A minibinder for Bacteroidales lysozyme

The target was lysozyme from Bacteroidales.

Target sequence: MTYRYLILLMFISGCLSIRAQTVSKFELAVTAIKWFERLHGPSNYPYVGYGHRLKHGEKLSWRMSERKADALLRKDLQGLCAVFRGFGRDSILLATLAYNVGAARLLGYGKIPQSRLVSKLKRGDRNIYKEYVTFRCWNGKVIPSIELRRKVEFLLLYEK

Starting binder sequence: MKEILVILLLIQNSLRKIVKEYEKKFKKKKSSKKDKKTLKEVLEKIDDLSEFLIEVVVAAENGDDKNEKKLEKKFKKWLKKRRK

In silico complex, binder last:
Amino acid sequence: MTYRYLILLMFISGCLSIRAQTVSKFELAVTAIKWFERLHGPSNYPYVGYGHRLKHGEKLSWRMSERKADALLRKDLQGLCAVFRGFGRDSILLATLAYNVGAARLLGYGKIPQSRLVSKLKRGDRNIYKEYVTFRCWNGKVIPSIELRRKVEFLLLYEK
Amino acid sequence: MKEILVILLLIQNSLRKIVKEYEKKFKKKKSSKKDKKTLKEVLEKIDDLSEFLIEVVVAAENGDDKNEKKLEKKFKKWLKKRRK
């Protein structure tokens, strides 16, 4: 009963407090991933938490708490930021994309060629919007929700 | 516009957490099927509104007039669905 009014008041207060603060790029990346991935349930196997793919031998349950899923996401994203550290200002943007599509599709691995996105970044070409948004397909089809995700990630995380 | 997008994403992630916590309380109390259905519908409406607002921010940031007209039609359709 009064609980609903408390939720509303907390919501309004949170909105007013957040508007004046600058959020770090890492926190923006975490926020975006959480929004698009959502907390995974049992039907998302082999993915748990916020889209973490279970590795062989991992003892992680899809029933994990949001707190544990958050920590797992942050650990995974930090690892990807380290993989892309050599890209300077682009490291978090690339790490965020790689969280969804895998680092191999960006950097190349075996028979997978280096992406055009990474090639342009290595030569200093800052006109990369199209190359970033092209990671929008699933099973050979352009998926509107994935395309929206790319556009949001770019808007939040790209630095000229 | 980036700040508006940040605020939208943060608010919506928080709302999802609140709904999830309320959903857990219903399971512990063996709440009715109707209560569970109502929570799903609320979350779906929040997600629909969220997606629409995000599309508006993205379109405005890109300066796409063609997309603006498409979003206006989508908004009018969304309003009709909500009754009242």

All structures and binding outcomes described here were computed, not measured.

Trial 1. The predicted effect of swapping binder arginine 16 to serine was negative. On the binder's first helix, Arg16 had hydrogen-bonded to the backbone of target Trp35 and lain against Trp35 and Arg38, despite sharing the latter's positive charge. The serine variant could not be placed on the target with confidence. Arginine's reach and hydrogen bond probably outweighed the repulsion, and serine was likely too short to replace them. The starting design remained the current lead.

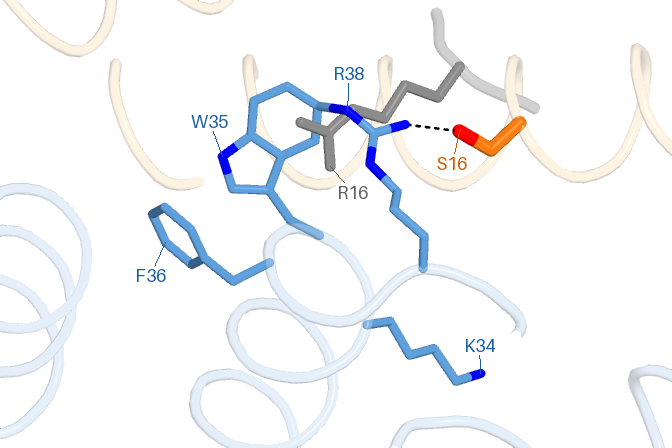
Binder arginine 16 to serine near target Lys34, Trp35, Phe36 and Arg38, with the old side chain gray, the new one orange and target residues blue. Here and below, any dashes link polar atoms that lie close in one sampled model; the text counts only contacts that most of the models share.

Trial 2. Here asparagine 62 to glutamate, together with arginine 82 to glutamine, raised predicted binding. Asn62, on the binder's second helix, had only grazed target Tyr129. The longer, negatively charged Glu62 hydrogen-bonded to that tyrosine and rested against target Lys151, forming a salt bridge. Position 82, on the third helix, made no lasting contact with either side chain. The glutamate was the likelier source of the gain, though it was not tested alone. Both swaps entered the current lead.

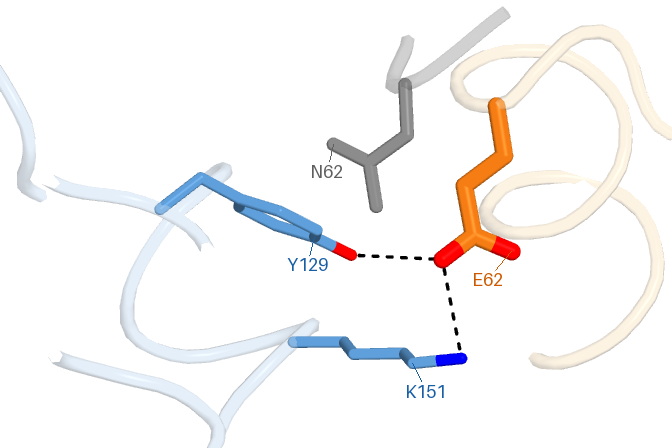
Binder asparagine 62 to glutamate beside target Tyr129 and Lys151.

Trial 3. The binder with isoleucine 11 to glutamine, glutamine 12 to glycine and aspartate 48 to glutamate was a far stronger predicted hit than the current lead. On the first helix, Ile11 had held no stable contact in the lead, and Gln11 just brushed target Met10, Ser13 and Gly14. Gln12 had leaned on target Trp35, which Gly12 hardly reached. Position 48, on the second helix, stayed out of contact, while binder Leu9 gained packing against target Leu156.

These small changes did not explain so large a gain. Removing the side chain at 12 may have let the helix settle closer around Trp35, but no swap could be credited individually. All three were carried forward.

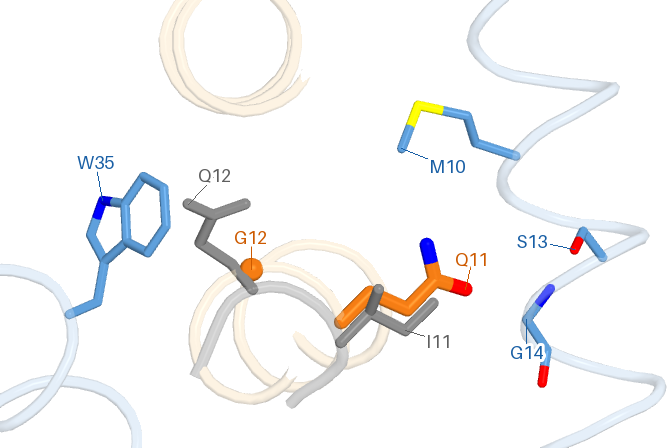
Binder glutamine 12 to glycine and isoleucine 11 to glutamine, with target Met10, Ser13, Gly14 and Trp35.

Trial 4. The combined effect of leucine 8 to valine, lysine 27 to arginine and serine 50 to alanine on predicted binding was neutral. Shortening binder Leu8 removed its contact with target Met10. On the second helix, Ala50 sat against target Trp35 as Ser50 had, suggesting that the serine hydroxyl added little there. Position 27 engaged the target in neither form. The current lead was unchanged.

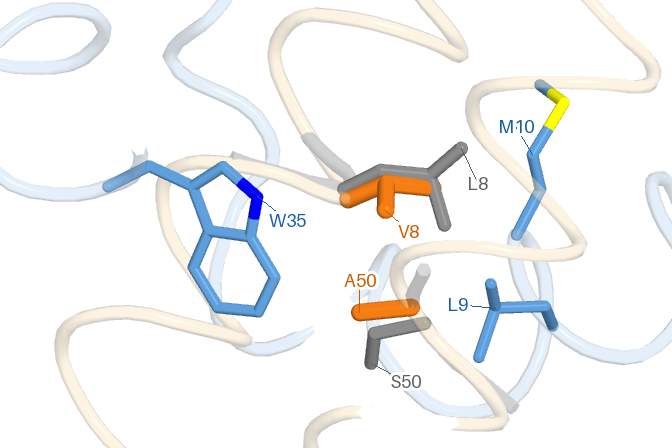
Binder serine 50 to alanine and leucine 8 to valine, with target Leu9, Met10 and Trp35.

Trial 5. Here leucine 8 to valine, paired with leucine 15 to glutamine, kept predicted binding steady. Binder Val8 retained only a faint touch on target Met10, and position 15 made no lasting contact before or after. Elsewhere, binder Phe52 met target Leu6 and binder Glu68 met target Tyr3, without evident benefit. Packing between position 8 and Met10 again appeared dispensable. Neither swap was kept.

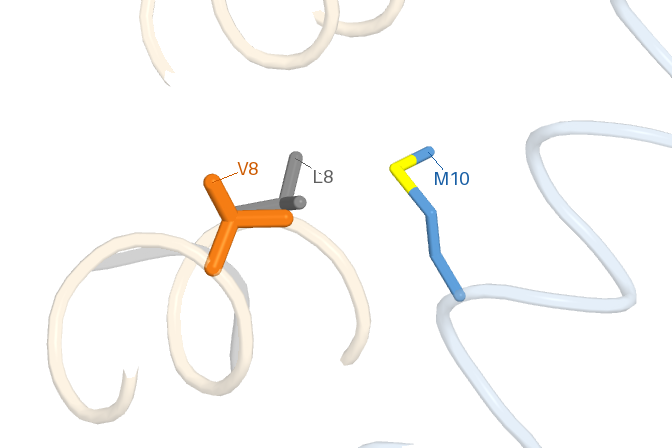
Binder leucine 8 to valine beside target Met10.

Trial 6. The binder with lysine 20 to arginine and arginine 83 to lysine was predicted to be a hit comparable to the current lead. Both swaps preserved a long, positive side chain. On the first helix, Arg20 lay against target Leu39 just as Lys20 had, and position 83 stayed off the interface. The salt bridge from binder Lys17 to target Glu66 disappeared at no apparent net cost. The current lead stood.

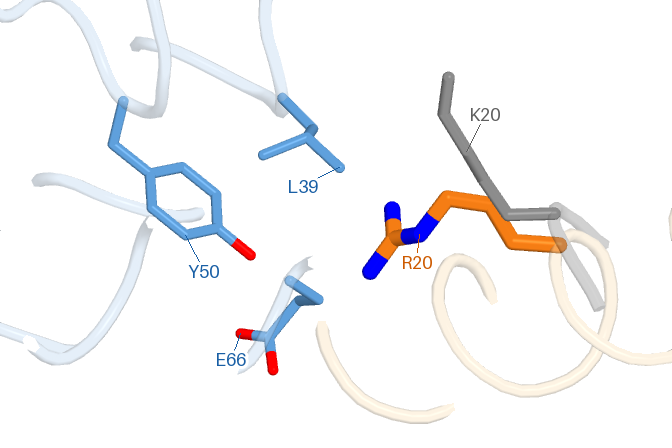
Binder lysine 20 to arginine, with target Leu39, Tyr50 and Glu66.

Trial 7. The effect of glutamate 41 to aspartate on computed binding was neutral. This swap shortened an acidic side chain on the binder's second helix while keeping its charge. Neither version made steady contact with the target, so there was probably little to gain or lose. It was not adopted.

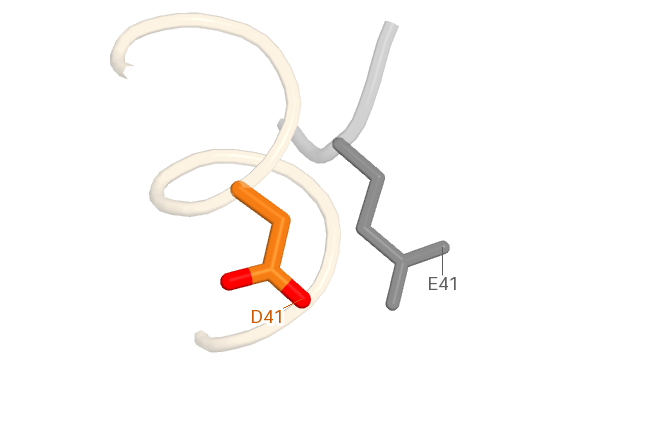
Binder glutamate 41 to aspartate, with no target residue near enough to be drawn.

Trial 8. Here leucine 9 to tyrosine and aspartate 47 to methionine lowered predicted binding sharply. Binder Leu9 had packed against target Trp35 and Leu156, and binder Asp47 had formed a salt bridge with target Arg38. The variant yielded no reliable bound structure. Tyrosine may have been too bulky and polar for the hydrophobic site that leucine filled, and uncharged methionine could not form the salt bridge. Their shares of the loss could not be separated, and both were discarded.

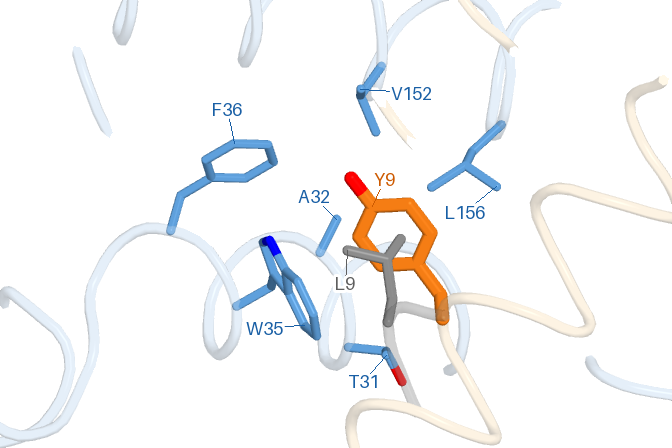
Binder leucine 9 to tyrosine among target Thr31, Ala32, Trp35, Phe36, Val152 and Leu156.

Trial 9. The binder with lysine 2 to glutamate, glutamine 11 to leucine and glutamate 72 to tyrosine was a weaker predicted hit than the current lead. Binder Lys2 had rested on target Leu156 and hydrogen-bonded to its backbone, whereas Glu2 only skimmed Leu155 and Leu156. Binder Leu11 traded glutamine's light contacts for equally light ones with target Phe11 and Cys15. On the third helix, Tyr72 lay against target Tyr3, where Glu72 had met target Met1. Binder Leu9 also exchanged target Leu156 for Ala32.

Glutamate cannot donate a side-chain hydrogen bond to a backbone carbonyl as lysine can, so a looser hold on Leu156 was a plausible, though unisolated, cause. None of the swaps was retained.

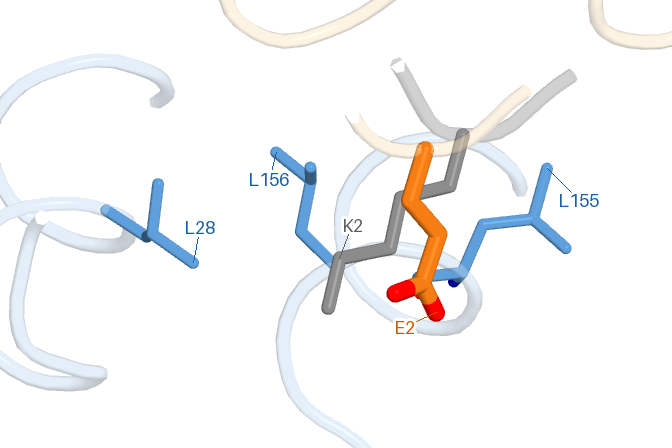
Binder lysine 2 to glutamate near target Leu28, Leu155 and Leu156.

Trial 10. The predicted effect of leucine 10 to isoleucine and arginine 83 to lysine on binding was neutral. Binder Leu10 had sat against target Thr31, while its isomer made glancing contacts with Val23 and Thr31. Position 83 again had no target partner. The site at 10 seemed to tolerate a differently branched hydrophobic side chain, and the current lead stayed as it was.

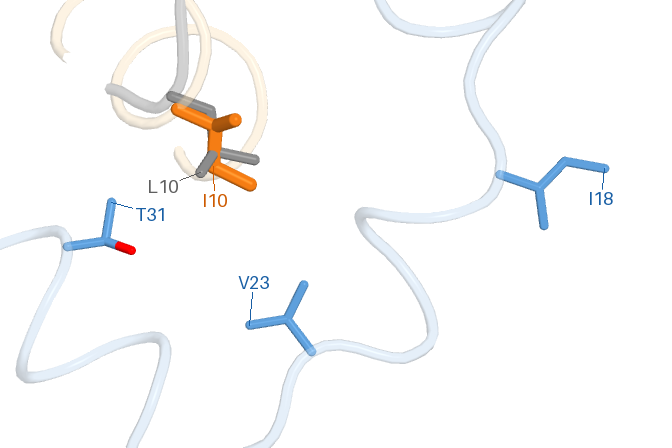
Binder leucine 10 to isoleucine, with target Ile18, Val23 and Thr31.

Trial 11. Here isoleucine 7 to tryptophan, leucine 53 to tryptophan and isoleucine 54 to tryptophan greatly lowered predicted binding. Binder Trp7 kept isoleucine's contact with target Gly14, added Ser13 and hydrogen-bonded to the Gly14 backbone. On the second helix, position 53 moved from target Met10 to Trp35 and Val152, and position 54 from Trp35 to Leu148. The binder shifted, bringing its Val57 onto target Leu148 and Lys151 and its Ala60 onto Leu155.

However, binder Asn13 lost its packing on target Lys34 and its hydrogen bond to the Trp35 backbone, and the Lys17 bridge to target Glu66 broke. The added bulk may have levered the first helix out of place, costing more than the new contacts returned. The swaps were dropped.

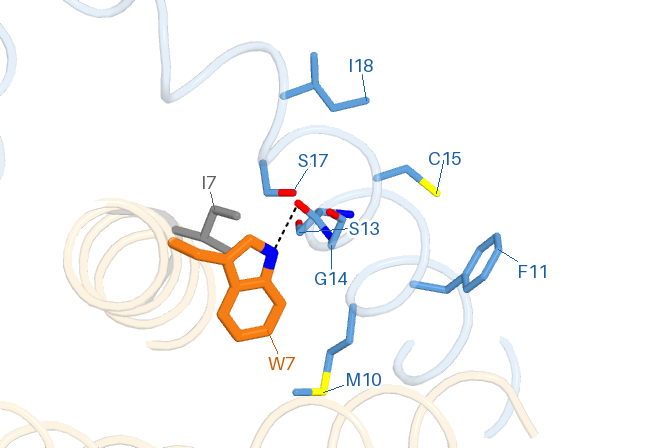
Binder isoleucine 7 to tryptophan near target Met10, Phe11, Ser13, Gly14 and Cys15.

Trial 12. The binder with leucine 53 to tyrosine, valine 58 to threonine and phenylalanine 75 to methionine was predicted to be a weaker hit than the current lead. Binder Tyr53 lay against target Trp35 and Leu148 instead of Met10. The more polar Thr58 gave up valine's packing on target Leu148 and Lys151, and Met75 lost phenylalanine's contacts with target Thr2 and Leu6. In the shifted complex, binder Met1 reached target Leu155, and binder Val57 reached Lys151 and Val152.

Binder Asn13 again left target Lys34, and the salt bridges from binder Lys17 to target Glu66 and binder Asp47 to target Arg38 were lost. As in trial 11, an aromatic at 53 accompanied a loosened first helix, but the other swaps could have contributed. The current lead was retained.

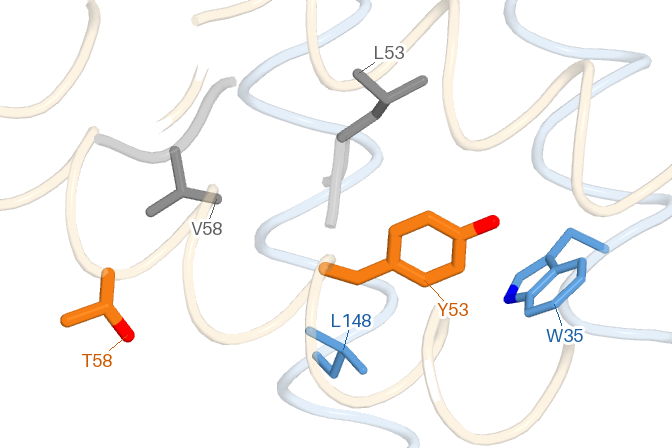
Binder leucine 53 to tyrosine and valine 58 to threonine near target Trp35 and Leu148, with the old binder overlaid on the new pose.

Trial 13. The effect of phenylalanine 52 to tryptophan on predicted binding was positive. Phe52, on the binder's second helix, had touched target Tyr3, yet Trp52 made no lasting target contact. Instead the binder repositioned: its Ile46 and Leu53 came onto target Trp35 as its Ile54 left, and its Leu9 gained target Ala32. Binder Leu5 lost target Val152, and the bridge from binder Asp47 to target Arg38 opened.

The benefit therefore seemed indirect, perhaps because the larger ring adjusted how the helices sat and improved the hydrophobic cover of Trp35. This variant became the current lead.

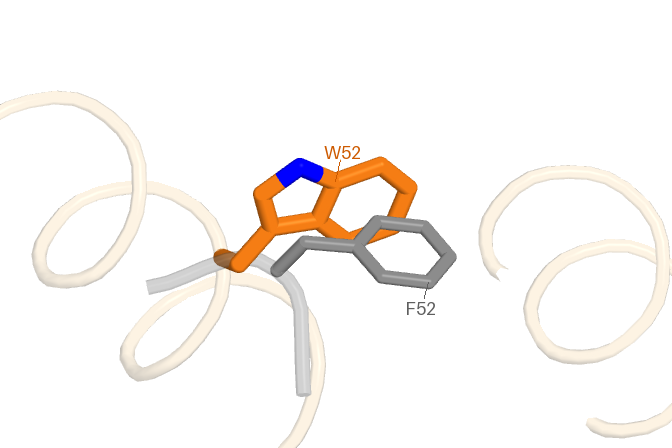
Binder phenylalanine 52 to tryptophan, with the old binder overlaid on the new pose and no target residue near enough to be drawn.

Trial 14. Here leucine 15 to glutamine and leucine 79 to alanine left predicted binding about level. These positions, on the binder's first and third helices, had no stable target contact before or after. The binder moved and its Val6 lost target Ala20, apparently without much consequence. Neither swap was carried forward.

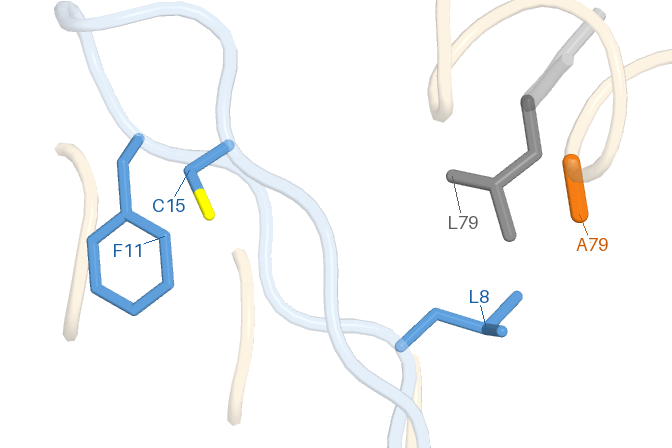
Binder leucine 79 to alanine, with target Leu8, Phe11 and Cys15.

Trial 15. The binder with lysine 20 to arginine alone was a predicted hit on a par with the current lead. Binder Arg20 packed against target Leu39, which Lys20 now only brushed, while binder Leu53 lost contact with target Trp35. As in trial 6, either basic residue appeared acceptable, and lysine was kept.

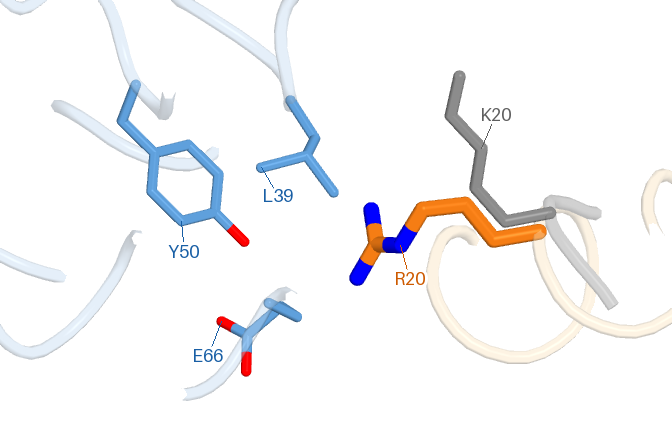
Binder lysine 20 to arginine beside target Leu39, Tyr50 and Glu66.

The best design overall came from trial 13. It carried Gln11, Gly12, Glu48, Trp52, Glu62 and Gln82, had a confidently modelled interface, and was predicted to bind far better than the start.

Final binder sequence: MKEILVILLLQGNSLRKIVKEYEKKFKKKKSSKKDKKTLKEVLEKIDELSEWLIEVVVAAEEGDDKNEKKLEKKFKKWLKKQRK

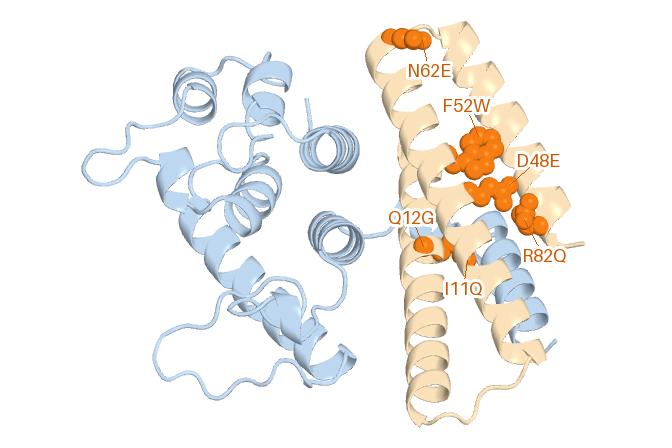
The final complex, with the target pale blue, the binder pale orange and side chains that differ from the start shown as orange spheres.

The predictions favored a binder that surrounded target Trp35 with both aliphatic packing and backbone hydrogen bonds. Binder Leu9, Ile46 and Leu53 supplied the packing, while Asn13 and Arg16 bonded to the Trp35 backbone, and Asn13 also to that of Thr31. Binder Val6 and Leu10 covered target Ala20, Leu28 and Thr31. Along the target helix bearing Leu148, Lys151, Val152, Leu155 and Leu156, the models favored modest hydrophobic side chains at binder positions 5, 53, 54, 57 and 60, with Lys2 donating a hydrogen bond to the Leu156 backbone.

At the edge, the predictions favored an acidic residue facing target Tyr129 and Lys151. Glu62 first took that role, but binder Glu61 held it in the final model. Binder Glu3 also bonded to target Gln21, and binder Lys17 paired with target Glu66, although that bridge and the one from Asp47 could each be lost without a net penalty. Tryptophan at 52 was favored despite making no steady contact, as was the group of swaps that included glycine at 12.

The predictions argued against shortening Arg16 to serine. Less certainly, since these swaps came in groups, they also disfavored an acid at 2, a polar residue at 58, and large aromatics at the contact positions 7, 9, 53 and 54. Conservative swaps at peripheral positions made little predicted difference.